# Mutating a minibinder against the putative N-acetyltransferase YjaB

The target was the bacterial putative N-acetyltransferase YjaB.

Target sequence: MTTSIRSSRPSDFPRTLDIWRSAVMATHDFLTVEDFAAIEEMVATQYLPQAELWIAADVGDIALGFMGMTGAQIDALFVHADARGGGVGRALVEHAAALHPVLTVDVNEQNASGAGFYASLGFETTGRSPVDDDGRPYPLLHLRRS

Starting binder sequence: SEEERRERHAQNVASMRRFFRGFLEREGEEIARRSEEERRRLVNGMWELFRPFGFRLEEVHRIFQEEFRRWRERQ

Predicted starting complex, target first:
Amino acid sequence: MTTSIRSSRPSDFPRTLDIWRSAVMATHDFLTVEDFAAIEEMVATQYLPQAELWIAADVGDIALGFMGMTGAQIDALFVHADARGGGVGRALVEHAAALHPVLTVDVNEQNASGAGFYASLGFETTGRSPVDDDGRPYPLLHLRRS
Amino acid sequence: SEEERRERHAQNVASMRRFFRGFLEREGEEIARRSEEERRRLVNGMWELFRPFGFRLEEVHRIFQEEFRRWRERQ
């Protein structure tokens, strides 16, 4: 599948919400339907309408995934469930790599598939999360690609 | 501007508190029965959903603990 990367436009919403919903639905079973709907509403009203994103789109300009960044840190990377395994996530990260010689991302250590994805793209673990008041680490991996 | 970013963050914090409050009204008894480590893992998972809003992990944990304490006091 041919994927192009472009800056987001207001018209990409609500497709970006569809992408978010499909990508997180299978991985967050600790939430009831009502709890999931509440977070979805926050994403739909407070994040996505004004988000500045990189969009991965097919030849028909249909968004397949999106990535949000703060500087050289990847803050969000979501690929529509129907587009998984087609190189969309790779295309987004490679686009970021062309812009930033050093990239970072933090991944929940419980998210083995996420960590594996970044490892396949050359990210290495450089550290773990800061500690709480009792000195126990939050289980978060700091990843870097250079 | 920095002022606009600060105001947006405050708005997002208020929304996250409302989410946690509603979550605890629905799930609080179950959450209270879990171990502290289980609750920390849960909050890490929630952070994955909140990170697009620019929340740091420590911030999400702090706010959750505040709302959990308040919920517990109401029991």

All structures and outcomes here were computed, and none was measured in a laboratory.

## 1. E48D

For mutant E48D, the predicted outcome was no change in affinity. On binder helix 2, E48 had hydrogen-bonded to target H28 and N108. The shorter aspartate only grazed them, but new backbone hydrogen bonds, from binder R41 to target Q110 and binder N44 to target N108, may have compensated. The starting binder remained the current lead.

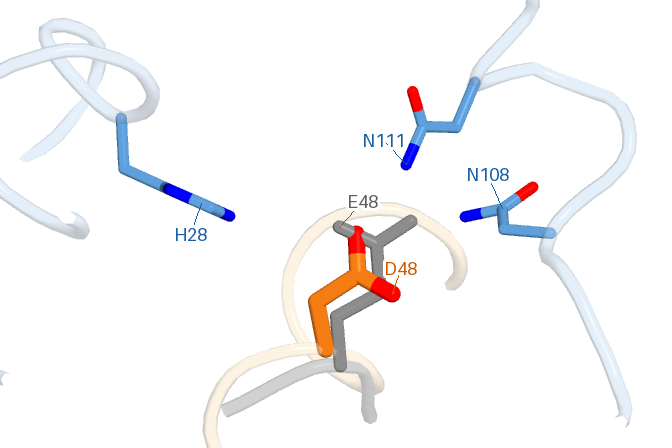
E48D, with the old side chain gray, the new one orange, and target H28, N108 and N111 blue. These views use one predicted model apiece and draw its polar contacts as dashes; the discussion ignores those that don't recur across predictions.

## 2. E48S

When introduced into this binder, E48S had no predicted effect on binding. Serine kept the hydrogen bond to target H28 and let go of N108, which the backbone of binder N44 again picked up. A small polar residue apparently sufficed, but E48 was retained.

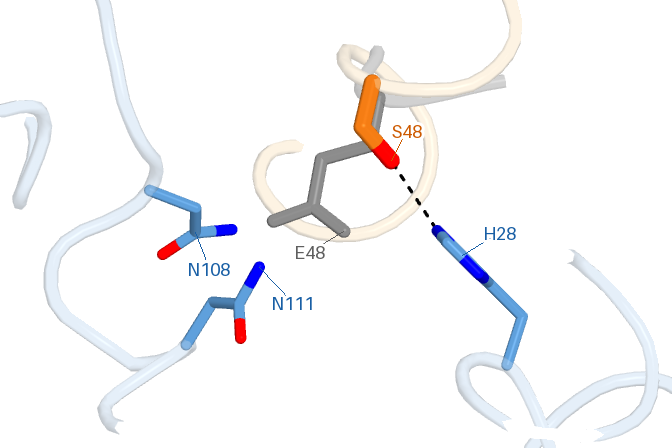
E48S beside target H28, N108 and N111.

## 3. H61W

In our computational screen, H61W was predicted to leave binding unchanged. On binder helix 3, histidine had rested against target Y138, whereas the bulkier tryptophan found no lasting partner. Binder E48 also switched a hydrogen bond from target N108 to N111, and binder P52 left target F78. The mutation was set aside.

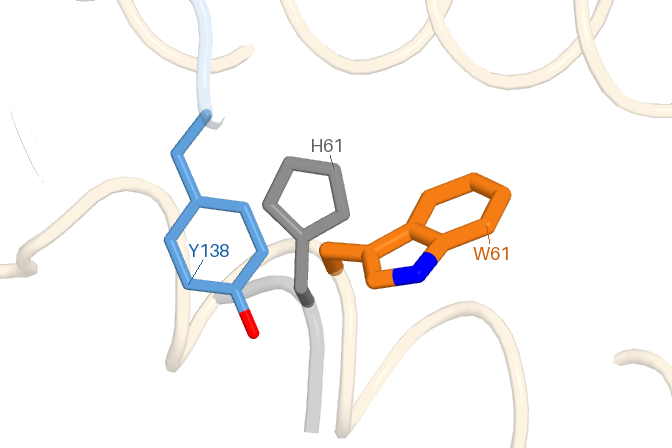
H61W beside target Y138.

## 4. E58S

For mutant E58S, the prediction was unchanged affinity. Shortening this helix 3 side chain removed its packing against target Y138, suggesting that the contact contributed little. The current lead stood.

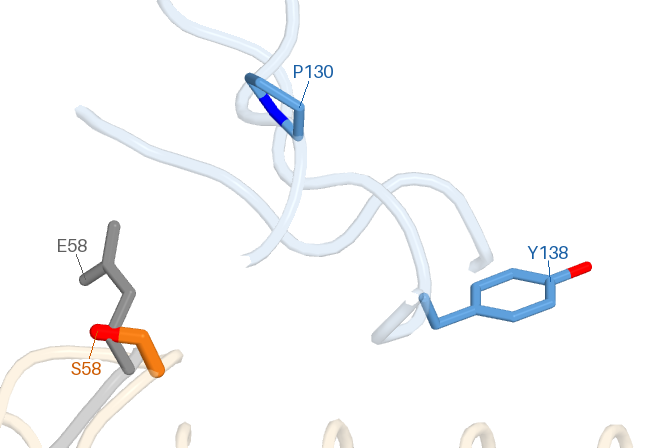
E58S with target P130 and Y138.

## 5. R51K

Introducing R51K improved predicted binding to the target. From binder helix 2, arginine had hydrogen-bonded to the backbone of target strand residues I74, D75 and D106. Lysine kept the D106 bond and lay against D75. Elsewhere, binder E27 gained a hydrogen bond to target T32, and binder E48 lost its bond to target N108.

Lysine's smaller charged tip may fit these acidic strands better, despite the lost bonds. This mutant became the current lead.

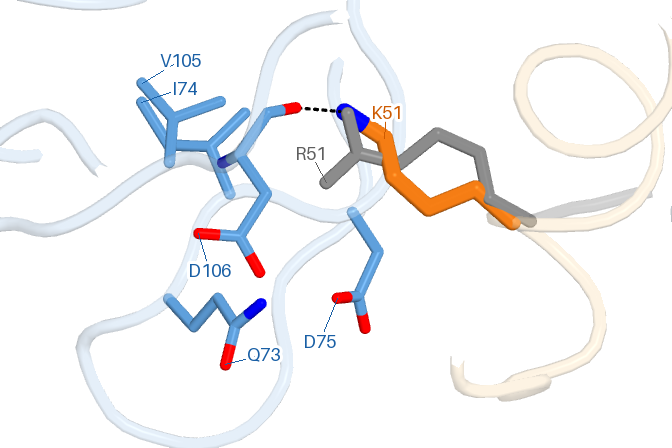
R51K among target Q73, I74, D75, V105 and D106.

## 6. E7R

In the screen, E7R was predicted to leave binding as it was. Neither side chain at this helix 1 position engaged the target consistently, so the charge reversal probably had little to act on. It was not kept.

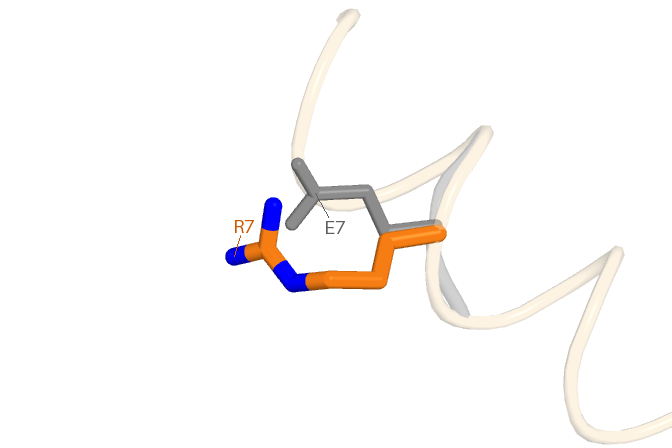
E7R, with no target residue near enough to draw.

## 7. F23Y

For mutant F23Y, the computed outcome was no change in affinity. Both rings packed from binder helix 1 against target D35. The added hydroxyl found no hydrogen-bond partner on the target, and binder E27 lost its bond to target T32. The current lead stood.

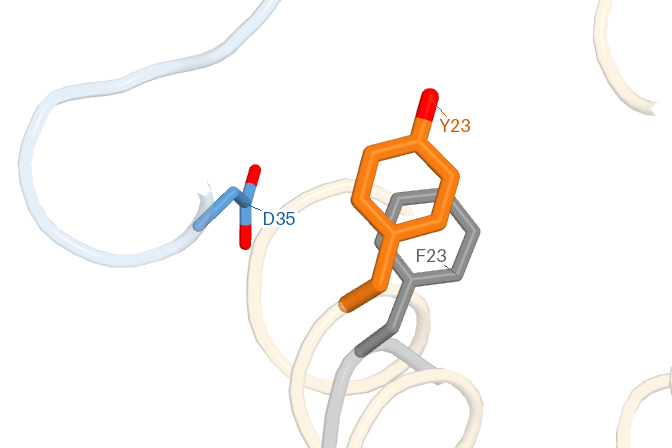
F23Y beside target D35.

## 8. S15D

Placed in the current lead, S15D had no effect on modelled binding. On helix 1, aspartate preserved serine's packing against target M42 but dropped its hydrogen bond to target Q46. Binder E48 regained its bond to target N108, possibly offsetting the loss. Serine stayed.

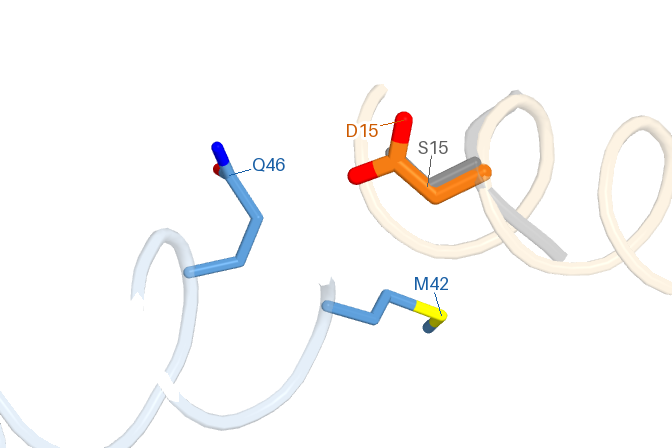
S15D with target M42 and Q46.

## 9. E36K

Our screen predicted that E36K would leave binding unchanged. On binder helix 2, E36 had sat near the similarly charged target D134. Lysine removed that pairing without forming a stable contact, so any repulsion was probably mild. The mutation was dropped.

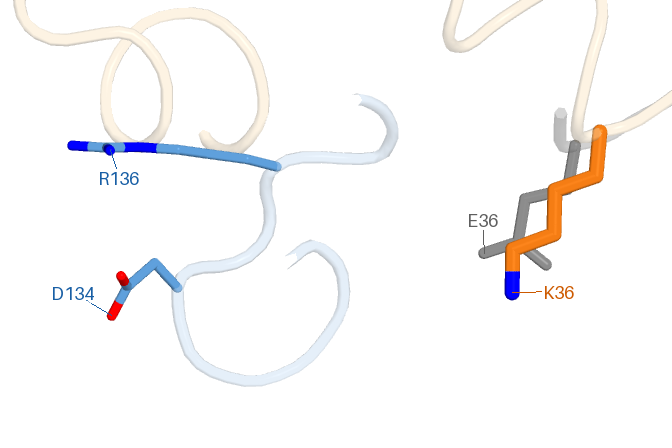
E36K near target D134 and R136.

## 10. E36D

For mutant E36D, predicted affinity was about the same. Aspartate exchanged the like-charge pairing with target D134 for a salt bridge to target R136, while binder E27 lost its hydrogen bond to target T32. The current lead kept E36.

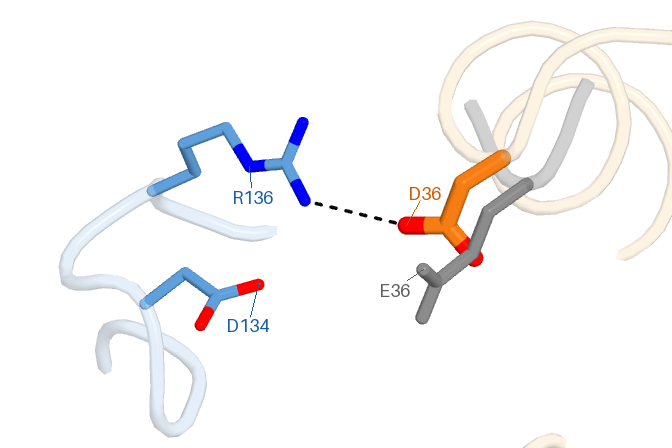
E36D near target D134 and R136.

## 11. F23M

When introduced into this binder, F23M was predicted to improve binding. Methionine packed against target D35, as phenylalanine had. Target H28 gained a backbone hydrogen bond from binder G45 and packing from binder E48, while binder R40 lost its bond to the backbone of target P137.

Since tyrosine had been neutral, replacing a rigid ring with a flexible chain may have let the helices settle better, though the local contact alone did not explain the gain. This mutant, also carrying R51K, became the current lead.

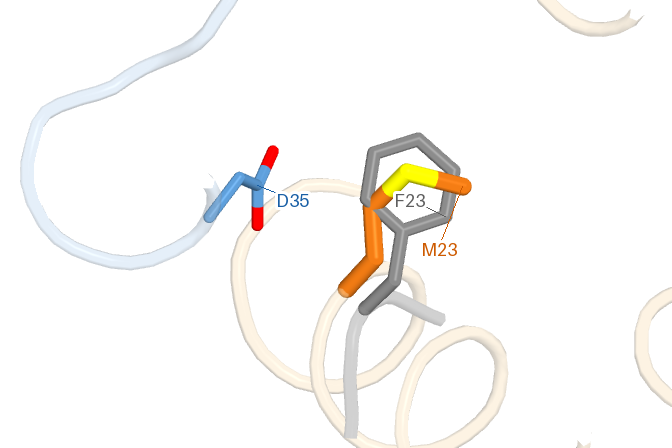
F23M beside target D35.

## 12. E37D

In the screen, E37D was predicted to make no difference to binding. On helix 2, glutamate had lacked a regular partner, whereas aspartate formed a salt bridge with target R136. As with E36D, that bridge brought no net benefit, perhaps because water competes for such charges. E37 stayed.

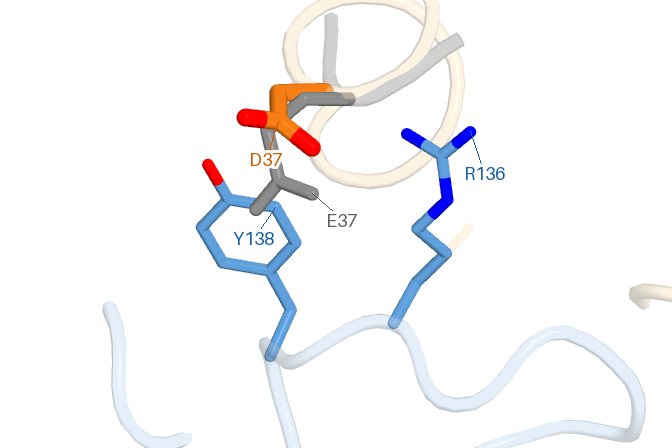
E37D with target R136 and Y138.

## 13. R40V

For mutant R40V, the predicted outcome was unchanged affinity. This helix 2 arginine had formed a salt bridge with target D132 while lying near the positive target R136. Valine only brushed target Y138 and P139. Losing both attraction and repulsion may have evened out, and R40 was retained.

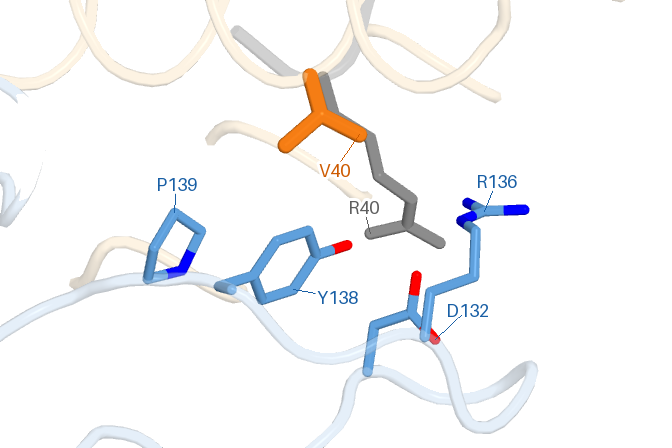
R40V among target D132, R136, Y138 and P139.

## 14. Q11H

Introducing Q11H had no predicted effect on binding. From binder helix 1, histidine packed against target Q46, which glutamine had only skimmed. The closer contact was apparently worth little, and the current lead stood.

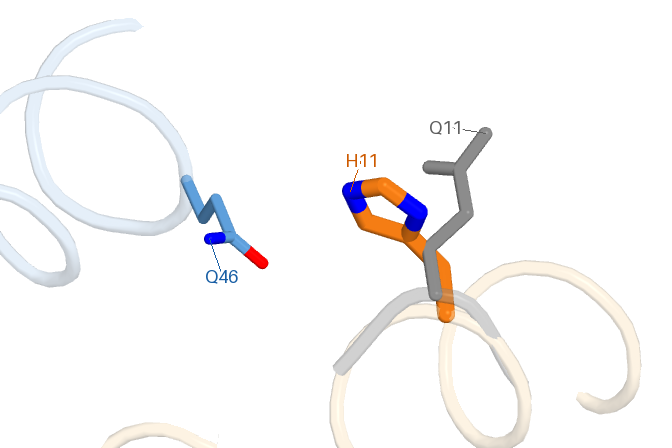
Q11H beside target Q46.

## 15. M46L

In our computational screen, M46L was predicted to strengthen binding. On binder helix 2, methionine had packed against target F30, whereas leucine made only glancing contact with target L31 and I39.

These contacts did not explain the gain. Leucine favors helices and is less flexible, so it may have steadied the binder beside this nonpolar patch. M46L joined R51K and F23M in the current lead.

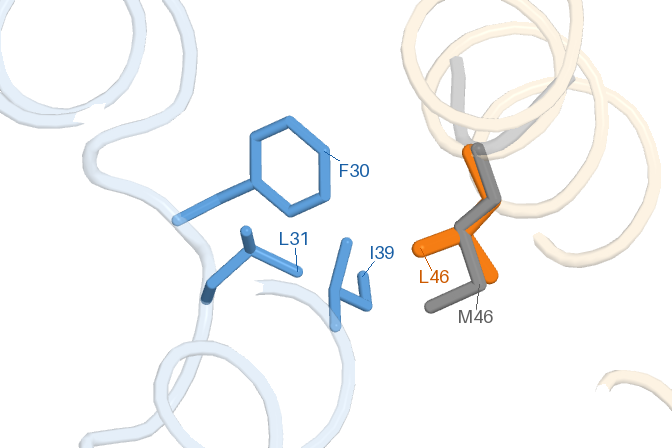
M46L with target F30, L31 and I39.

## 16. W47Q

For mutant W47Q, the predicted outcome was a loss of affinity. From helix 2, tryptophan had covered target strand residues D106, V107, N108 and L140, while glutamine scarcely reached N108 and L140. Binder R41 also left target Q110, and binder E48 lost its packing on target H28 and its bond to N108.

A smaller, polar side chain probably could not replace the broad ring, even with a new backbone bond from binder N44 to target N108. W47 was kept.

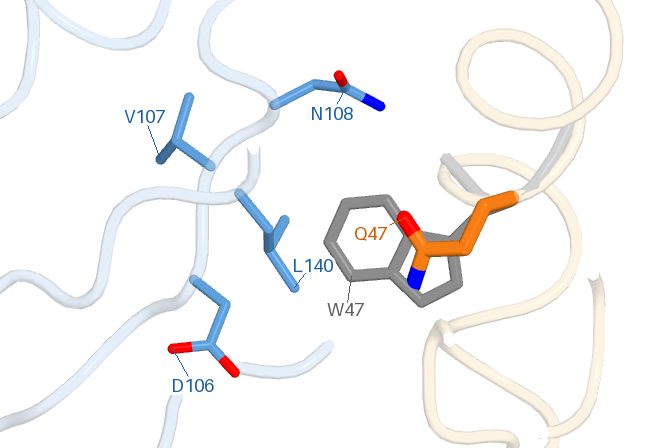
W47Q against target D106, V107, N108 and L140.

## 17. L46E

When introduced into this binder, L46E was predicted to impair binding severely. In place of leucine's light contacts with target L31 and I39, glutamate brought a negative charge close to target D35. Binder E48 also lost its hydrogen bonds to target H28 and N108.

Repulsion and the cost of placing a charge beside nonpolar residues were likely causes, and methionine and leucine had avoided both. The current lead kept L46.

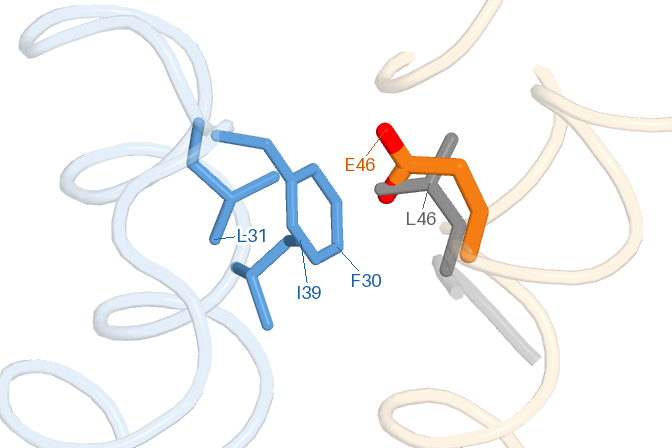
L46E with target F30, L31 and I39.

## What the predictions favor against YjaB

The best design combined F23M, M46L and R51K. It had a confidently modelled interface and was predicted to bind far better than the start.

Final sequence: SEEERRERHAQNVASMRRFFRGMLEREGEEIARRSEEERRRLVNGLWELFKPFGFRLEEVHRIFQEEFRRWRERQ

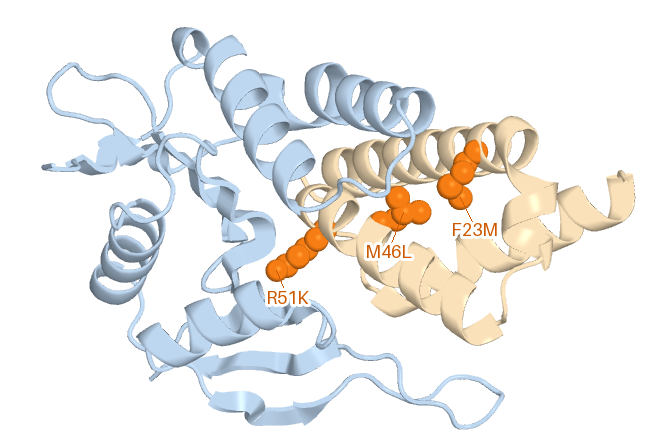
The final complex, with the target pale blue, the binder pale orange and the mutated side chains as orange spheres.

The predictions favor an interface built around binder helix 2, with leucine at 46, a broad aromatic ring at 47 and lysine at 51 beside target D75 and D106. On helix 1, they favor flexible methionine at 23 over either ring tried. Binder F19, L42, L49, F50, P52 and F53 supplied further nonpolar packing, although their importance went untested.

Position 48 tolerated smaller polar residues, and little came of changing charges at 7, 36 or 40 or adding salt bridges to target R136. The changes to avoid, according to the predictions, are trading W47 for a smaller polar residue and, above all, placing a negative charge at 46.